Sequence edits to a nanobody designed against Cmr5

The target was the bacterial CRISPR type III-B/RAMP module-associated protein Cmr5.

Target sequence: MKNIDLACAECGNKLAEIEGLEASLVNETLAVLLEQGLYSMFLFLESRGSIRKDPAKKMGQNIFSFLKDQISDIGTEDNALNSIRKNFQNDPAKLFWGKDITEKALVYARYHIRAKVKDKKNELESP

Starting nanobody, numbered sequentially like the target: DVQLQASGGGSVQAGGSLRLSCVASQNIEDFVIMGWYRQVPGSQRERVALIIDDQTYYAGSVEGRFTISRDNAKNSIYLQMNNLKPEDSAVYYCRALDLGSYWGQGTQVTVSS

Predicted complex (target, then binder):
């Protein structure tokens, strides 16, 4: 298992670089995760439509790939919802851990996005 | 270390109102998420309200009755609780989240029928 703080930071950076990803989508994803848990978060991401569909899909894929790297007993499913349903349903500790590290990764993503917004604001306000 | 001090709890009759306050020891603009949770003995802490940037989120059971707000100048968040019900009785905790997770000590809210 690699350093979990660095792994969360790397995931966050990858999320923040997703084309078309807005801070509001990350905020909504965090809110769903914190209120309803990991399964609901992936369902929320898979249910986005219109211009949010591609960023949400990439977000879910990156988070699931991150979870596969950090959780050794995640199964062989290629779909986050199937994996959680089959491999987490009787393992509250695994669900808690997956939620905790996903939360940290999303916090890192928000920091990276906040920094990018400040950089763009400074550029636009410079003559 | 981040310190969070929650206050404003007390006893109130059903239908009444209370305002909870949470004062942070550092600039609250540094946190990604702040919010309020509550816990009834024997149960897990329940998320009540979150504030992320300028966006607010509420548990369905309190939506329309509770309002979370932030005052950066006072390093505080608030929970205005209106039309209180006996089922709102709990210990209320404020939470701040950045790369760490920080909790206040809690403040008791008791709603009598």
């Amino acid at each position: 298992m690699k350093n979990i703080d660095l792994a969360c930071a790397e995931c966050g950076n990858k999320l923040a670089e997703i084309e078309g990803l807005e801070a509001s989508l990350v905020n909504e994803t965090l809110a769903v995760l914190l209120e309803q848990g990991l399964y609901s978060m992936f369902l929320f991401l898979e249910s986005r439509g219109s211009i949010r569909k591609d960023p949400a899909k990439k977000m879910g894929q990156n988070i699931f790939s991150f979870l596969k790297d950090q959780i050794s007993d995640i199964g062989t499913e290629d779909n986050a919802l199937n994996s959680i349903r089959k491999n987490f349903q009787n393992d509250p500790a695994k669900l808690f851990w997956g939620k905790d590290i996903t939360e940290k990764a999303l916090v890192y993503a928000r920091y990276h996005i906040r920094a990018k917004v400040k950089d763009k604001k400074n550029e636009l306000e410079s003559p | 270390d981040v310190q969070l001090q929650a206050s404003g709890g007390g006893s109130v009759q059903a239908g009444g109102s209370l305002r909870l306050s949470c004062v942070a020891s550092q600039n609250i603009e540094d946190f990604v998420i702040m919010g309020w949770y509550r816990q009834v003995p024997g149960s897990q802490r329940e998320r009540v309200a979150l504030i992320i940037d300028d966006q607010t989120y509420y548990a369905g059971s309190v939506e329309g009755r509770f309002t979370i707000s932030r005052d950066n100048a006072k390093n505080s968040i608030y929970l205005q609780m209106n039309n209180l019900k006996p089922e709102d009785s709990a210990v209320y905790y404020c939470r701040a989240l950045d790369l760490g997770s920080y909790w206040g000590q809690g403040t008791q809210v008791t709603v009598s029928s």

All structures and binding outcomes reported here came from computation, not measurement.

1. The first candidate carried V32W in CDR1, where the binder's Val32 had rested against target Arg110 and Tyr111. It underperformed the starting design in silico, and the starting design remained the current lead. No reliable binding pose emerged, possibly because the indole ring was too large for a space that accommodated valine.

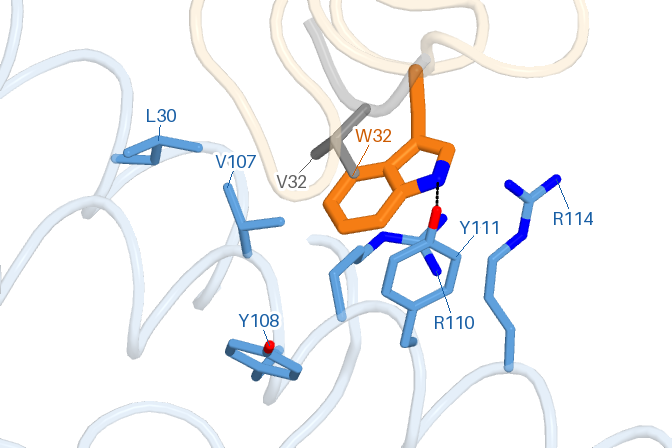
The V32W edit near target Val107, Arg110 and Tyr111, with the old side chain in gray, the new one in orange and target residues in blue. In every panel, a dashed line is a polar contact in that particular model; the text follows the consensus of the predictions, so the two can differ.

2. L97V shortened a CDR3 leucine that had packed against target Val107. The modelled interface improved, and this candidate became the current lead. Val97 only grazed target Glu103 and Val107, while the backbone of binder Asp30 gained a hydrogen bond to target Tyr111. The leucine's hydrophobic contact was apparently dispensable, and removing it may have let the loops settle differently.

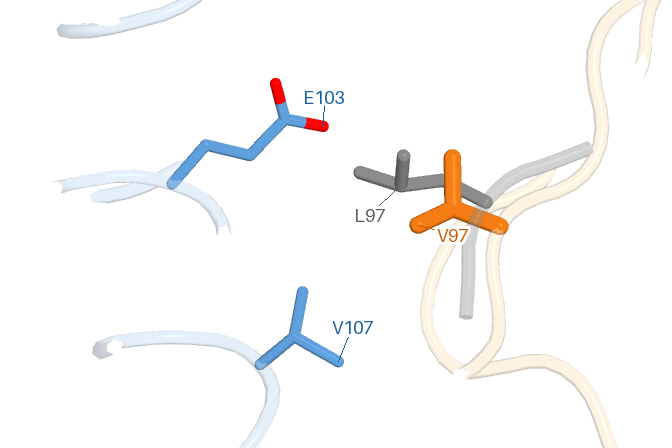
The L97V edit beside target Glu103 and Val107.

3. V32I added a methyl group to the binder valine, which now lay against target Val107, Arg110 and Tyr111. Predicted binding was essentially unchanged, and the edit was not kept. Ile32 touched the same residues, and binder Asp53 gained a salt bridge to target Arg114. The site seemed to tolerate a little more aliphatic bulk.

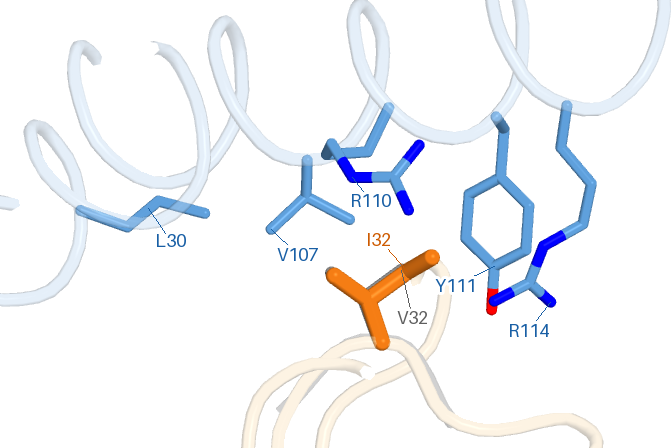
The V32I edit with target Val107, Arg110 and Tyr111.

4. In CDR2, I52Y replaced an isoleucine that had contacted target Asn27 and Ala31. The candidate was predicted to bind far more weakly than the current lead. It could not be placed on the target with confidence, which suggested that a long, rigid ring did not fit so close to the helix.

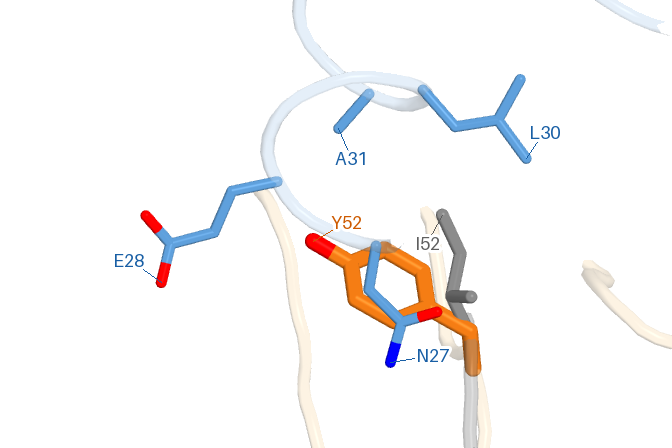
The I52Y edit near target Asn27 and Ala31.

5. F31E introduced an acid in CDR1, where Phe31 had hydrogen-bonded to target Arg114 through its backbone. This candidate was expected to be a weaker binder. Glu31 formed a salt bridge with Arg114, as did binder Asp53, and its backbone bond moved to target Arg110. However, binder Val32 lost contact with target Val107 and Arg110, and binder Asp30 lost its bond to target Tyr111. The charge pairing probably did not compensate for a disturbed loop.

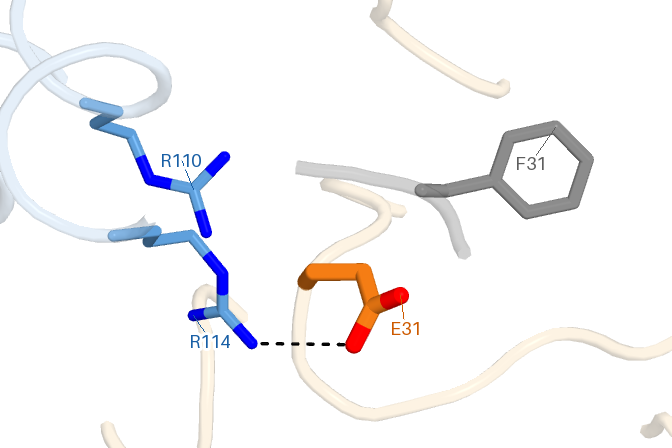
The F31E edit with target Arg110 and Arg114, the old binder laid onto the new pose.

6. Y57N exchanged a CDR2 tyrosine, which had lain against target Ala31, for a small polar residue. The modelled interface deteriorated sharply, and no dependable pose was found. Alanine's small side chain leaves a shallow patch on a helix, which a broad ring could presumably cover and asparagine could not.

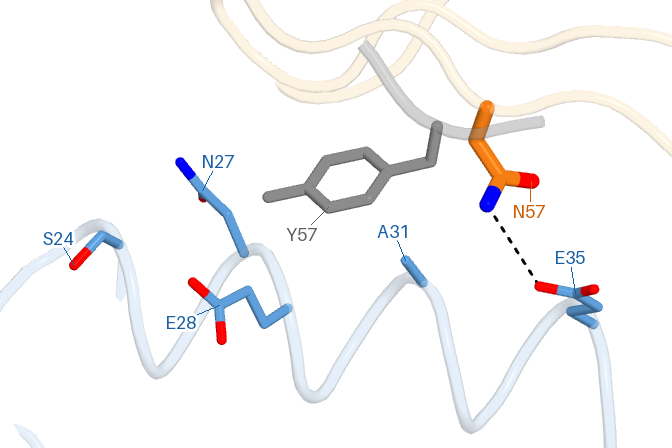
The Y57N edit near target Asn27, Glu28 and Ala31.

7. This candidate combined D30M and Y57R. Binder Asp30 had made a backbone hydrogen bond to target Tyr111, and binder Tyr57 had covered target Ala31. The pair underperformed the current lead by a wide margin in silico and left the binding mode uncertain. Loss of the ring may have sufficed, even with target glutamates nearby to attract an arginine, but the effects of the two edits could not be separated.

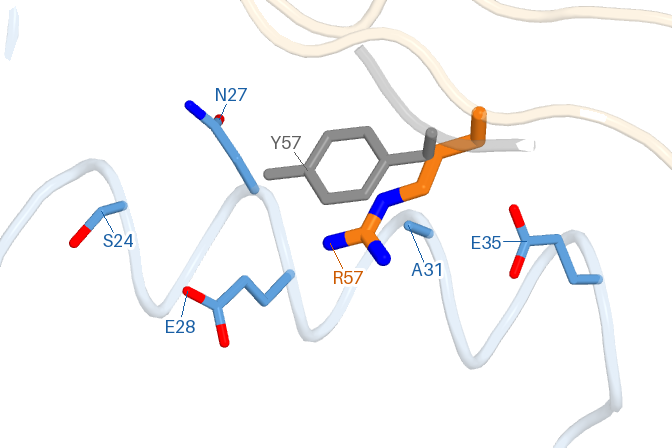
The Y57R edit near target Glu28, Ala31 and Glu35.

8. Y57I put a branched aliphatic side chain in place of the ring over target Ala31. Much weaker binding was predicted, with no trustworthy arrangement of the complex. Hydrophobicity alone thus seemed insufficient, pointing to a need for the tyrosine's shape or reach.

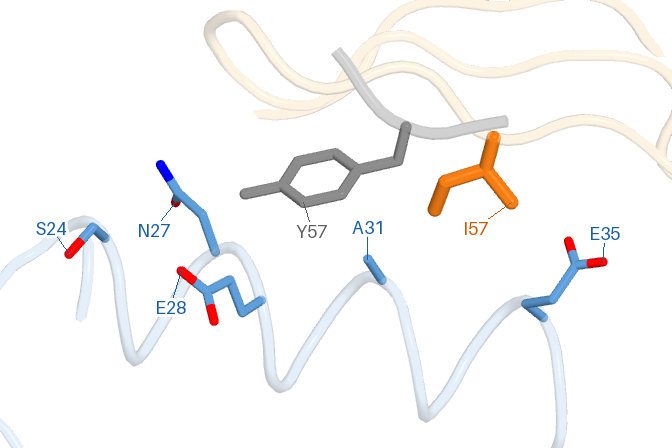
The Y57I edit alongside target Asn27, Glu28 and Ala31.

9. F31L made a smaller but still nonpolar residue of binder Phe31, whose contact with target Arg114 ran through the backbone. The candidate underperformed in silico. Leu31 kept that hydrogen bond, so the contacts did not explain the decline. Since glutamate had also fared worse, the phenyl ring may have helped to shape CDR1.

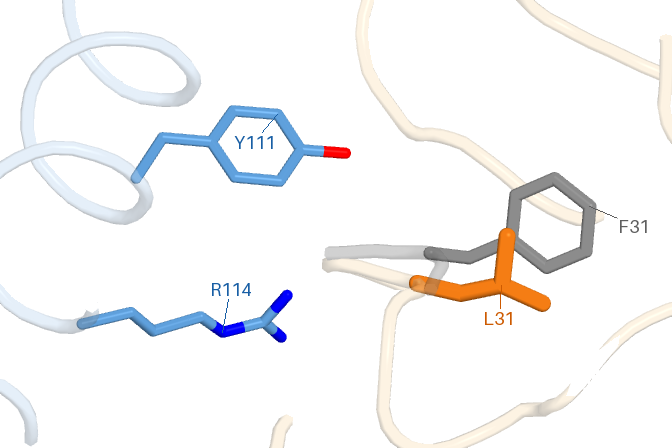
The F31L edit with target Tyr111 and Arg114.

10. I52L and Y57L were made together in CDR2, where Ile52 had touched target Asn27 and Ala31, and Tyr57 had shared Ala31. The candidate was expected to be a far weaker binder, and its position on the target was unresolved. The result resembled the other tyrosine replacements and did not reveal whether Leu52 alone would be tolerated.

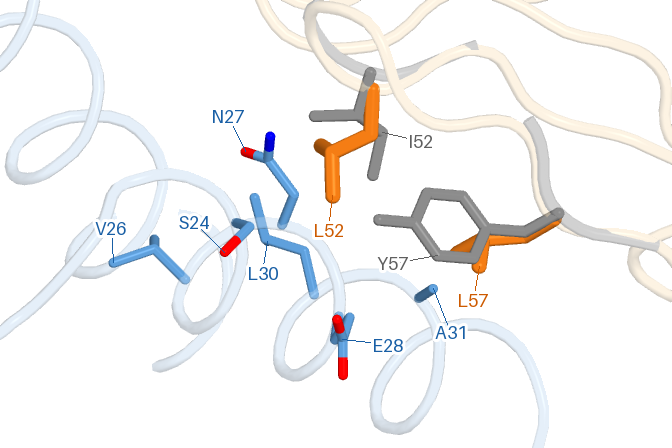
The I52L and Y57L edits near target Asn27, Leu30 and Ala31, the variant laid onto the earlier design's pose.

11. F31E and V32E placed adjacent acids in CDR1. Phe31 had bonded through its backbone to target Arg114, and Val32 had nestled against target Val107, Arg110 and Tyr111. The modelled interface deteriorated severely, with no convincing pose. The decline exceeded that of F31E alone, suggesting that a charge at binder position 32 suited this partly hydrophobic site poorly, despite the neighbouring arginines.

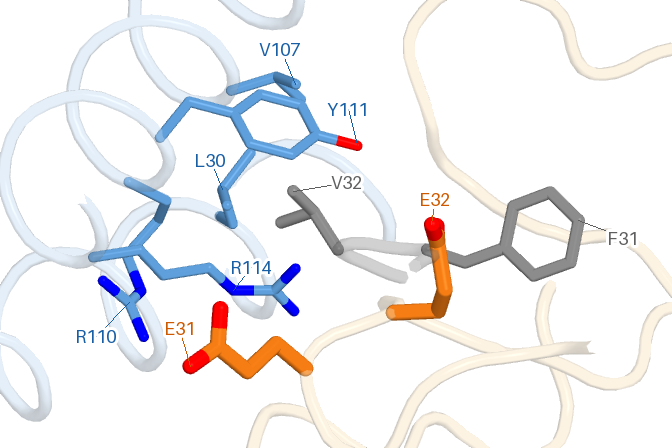
The F31E and V32E edits near target Val107, Arg110, Tyr111 and Arg114, the variant laid onto the earlier design's pose.

12. D53H removed a CDR2 carboxylate that had hydrogen-bonded to target Asn27 and formed a salt bridge with target Arg110. The candidate was predicted to bind much more weakly, and no credible complex was obtained. Histidine is bulkier and lacks the negative charge, so it probably could not link these two helical segments as aspartate had.

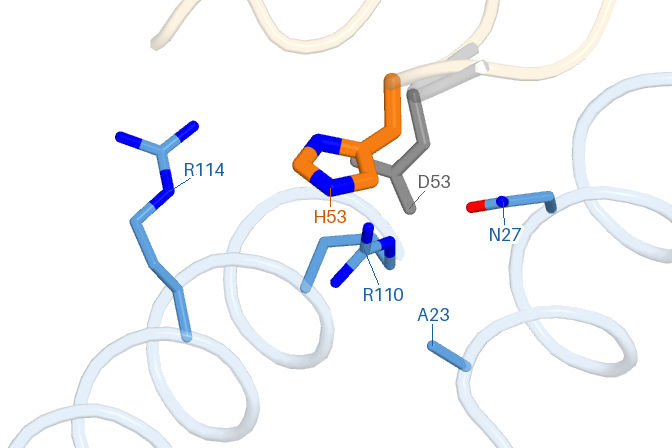
The D53H edit near target Asn27, Arg110 and Arg114.

13. I33L changed the branching of a CDR1 side chain seated on target Leu30 and Leu34. The candidate performed on a par with the current lead in silico and was not adopted. Leu33 met the same leucines, so this hydrophobic patch appeared to accept either isomer.

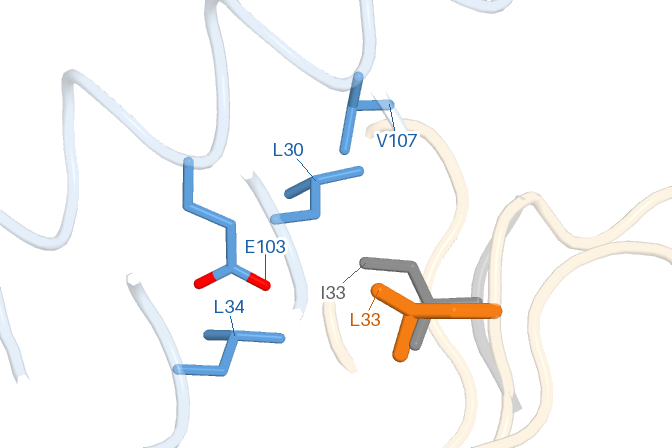
The I33L edit with target Leu30 and Leu34.

14. V97R installed a long, basic side chain in CDR3, where valine had made only marginal contact with target Glu103 and Val107. Predicted to bind more tightly, this candidate became the current lead. Arg97 packed against Glu103, though without a salt bridge in this model, and binder Asp53 gained a salt bridge to target Arg114. A positive charge plausibly suited the acidic neighbour better than either aliphatic residue had.

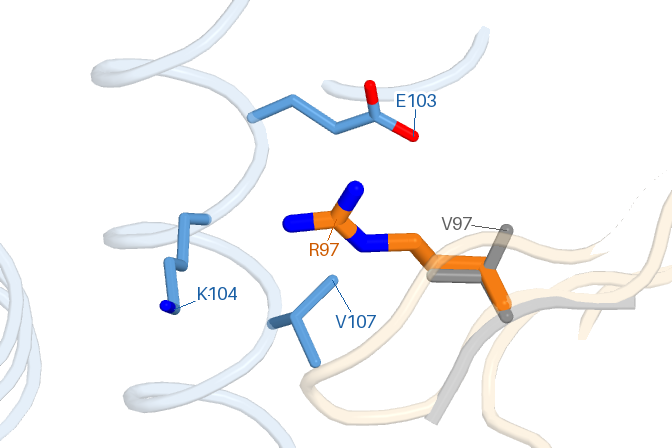
The V97R edit beside target Glu103, Lys104 and Val107.

15. L50W enlarged a CDR2 residue that had sat on target Ala31 and Leu34. The candidate heavily underperformed the current lead in silico. Trp50 lay against target Glu35 instead, and Arg47 of the binder framework lost its packing and salt bridge with that glutamate. The indole probably displaced the arginine while giving up the leucine's nonpolar fit. New contacts elsewhere, including binder Ile52 against target Leu30, did not offset this.

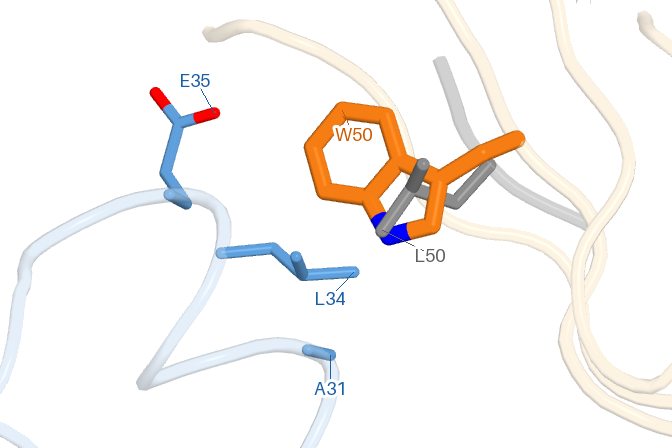
The L50W edit with target Ala31, Leu34 and Glu35.

16. Y57V shrank the binder tyrosine, which in the current lead spanned target Glu28 and Ala31. A much weaker binder was expected. Val57 touched Ala31 and target Glu35 but not Glu28. The binder also lost the hydrogen bond from Gln55 to target Asn27, the salt bridge from Arg47 to Glu35, and the packing of Ile33 on target Leu30. Although some other contacts formed, the spread of these losses suggested that the ring helped to position the whole binding face.

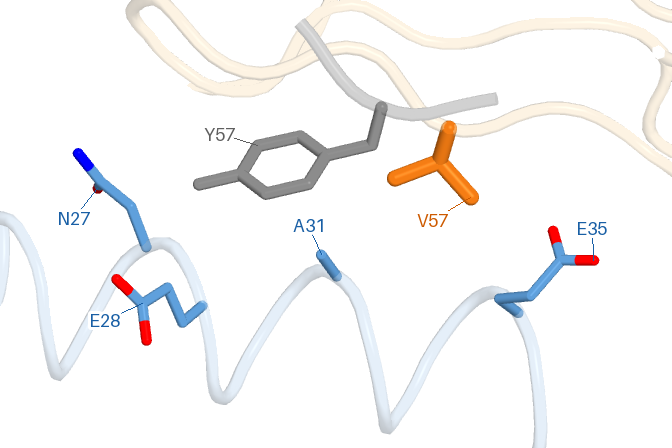
The Y57V edit with target Glu28, Ala31 and Glu35.

17. D30H and V32I were combined in CDR1. Asp30 had made a backbone hydrogen bond to target Tyr111, and Val32 had contacted target Val107, Arg110 and Tyr111. The candidate outperformed the current lead in silico and replaced it. The His30 backbone bonded to both Tyr111 and target Arg114, while Ile32 kept the valine's contacts and also reached Arg114. The loop may therefore have fitted the helix more closely. V32I alone had been neutral in an earlier background, which hinted at a role for His30, but D30H was never tested by itself.

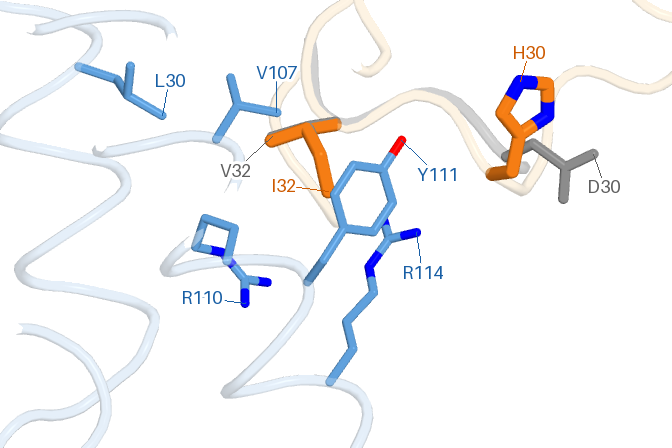
The D30H and V32I edits with target Val107, Arg110, Tyr111 and Arg114.

18. Y57T substituted a short, hydroxyl-bearing residue for the binder tyrosine, which now extended across target Asn27, Glu28 and Ala31. Weaker binding was predicted. Thr57 merely brushed Ala31, and binder Ile33 shifted from target Leu30 to Glu103, while binder Ile52 took up contact with Leu30. Threonine apparently could not reproduce the ring's coverage, though the contacts did not show why the penalty was milder than for valine.

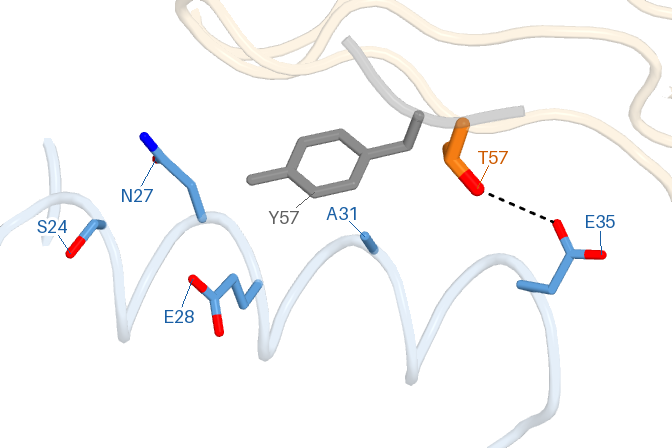
The Y57T edit with target Asn27, Glu28 and Ala31.

19. L99F introduced an aromatic ring in CDR3, where leucine had packed against target Tyr108 and Tyr111. The modelled interface deteriorated. Phe99 touched the same tyrosines, leaving no clear explanation in the contacts, although the more flexible leucine may have fitted them better.

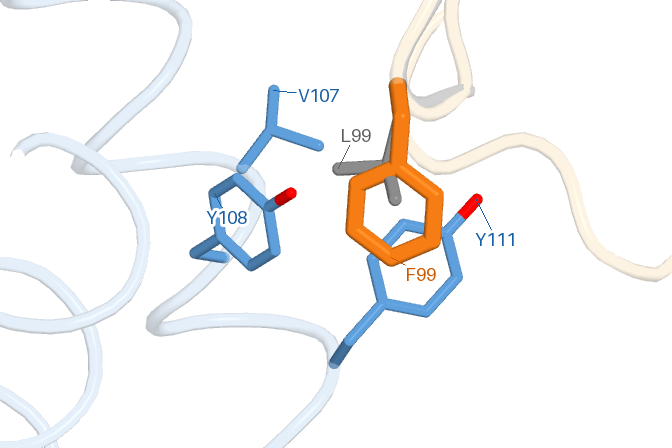
The L99F edit with target Val107, Tyr108 and Tyr111.

The best design overall was candidate 17, which carried D30H, V32I and L97R, the last reached by way of valine. It was predicted to bind far more tightly than the starting nanobody. Its interface was modelled with confidence and included a salt bridge between binder Arg97 and target Glu103.

Final sequence: DVQLQASGGGSVQAGGSLRLSCVASQNIEHFIIMGWYRQVPGSQRERVALIIDDQTYYAGSVEGRFTISRDNAKNSIYLQMNNLKPEDSAVYYCRARDLGSYWGQGTQVTVSS

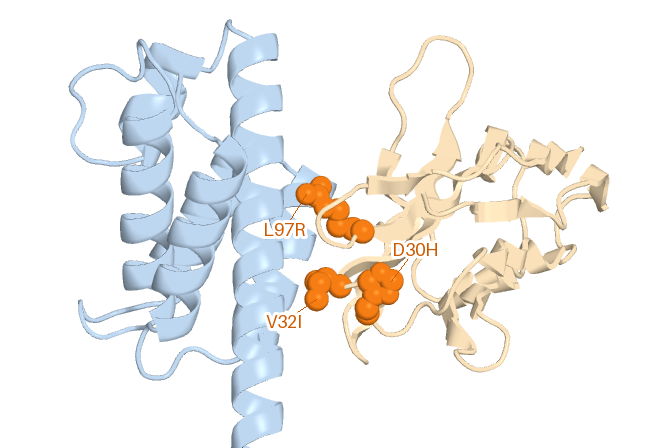
The whole final complex, with the target in pale blue, the binder in pale orange and the side chains that differ from the start as orange spheres.

Taken together, the predictions favored a binder that bridged two helical stretches of Cmr5. Along target Asn27 to Glu35, they favored medium-sized aliphatic residues at binder positions 33, 50 and 52, covering target Asn27, Leu30, Ala31 and Leu34. They also favored the broad ring of binder Tyr57 over target Ala31, for which no tested substitute was adequate. Binder Gln55 and Arg47, though never edited, supplied a hydrogen bond to target Asn27 and a salt bridge to target Glu35, respectively.

Along target Glu103 to Arg114, the predictions favored an acid at binder position 53, joining target Arg110 and Arg114 to Asn27, and basic residues facing target Glu103, with binder Arg97 joining the existing Arg95. Valine or isoleucine suited binder position 32, and leucine suited position 99. The CDR1 backbone bonded to target Tyr111 and Arg114, with His30 and Phe31 in the best design. The changes to avoid, by these predictions, were large aromatics at binder positions 32, 50, 52 and 99, acids at 31 and 32, and loss of Phe31, Asp53 or Tyr57.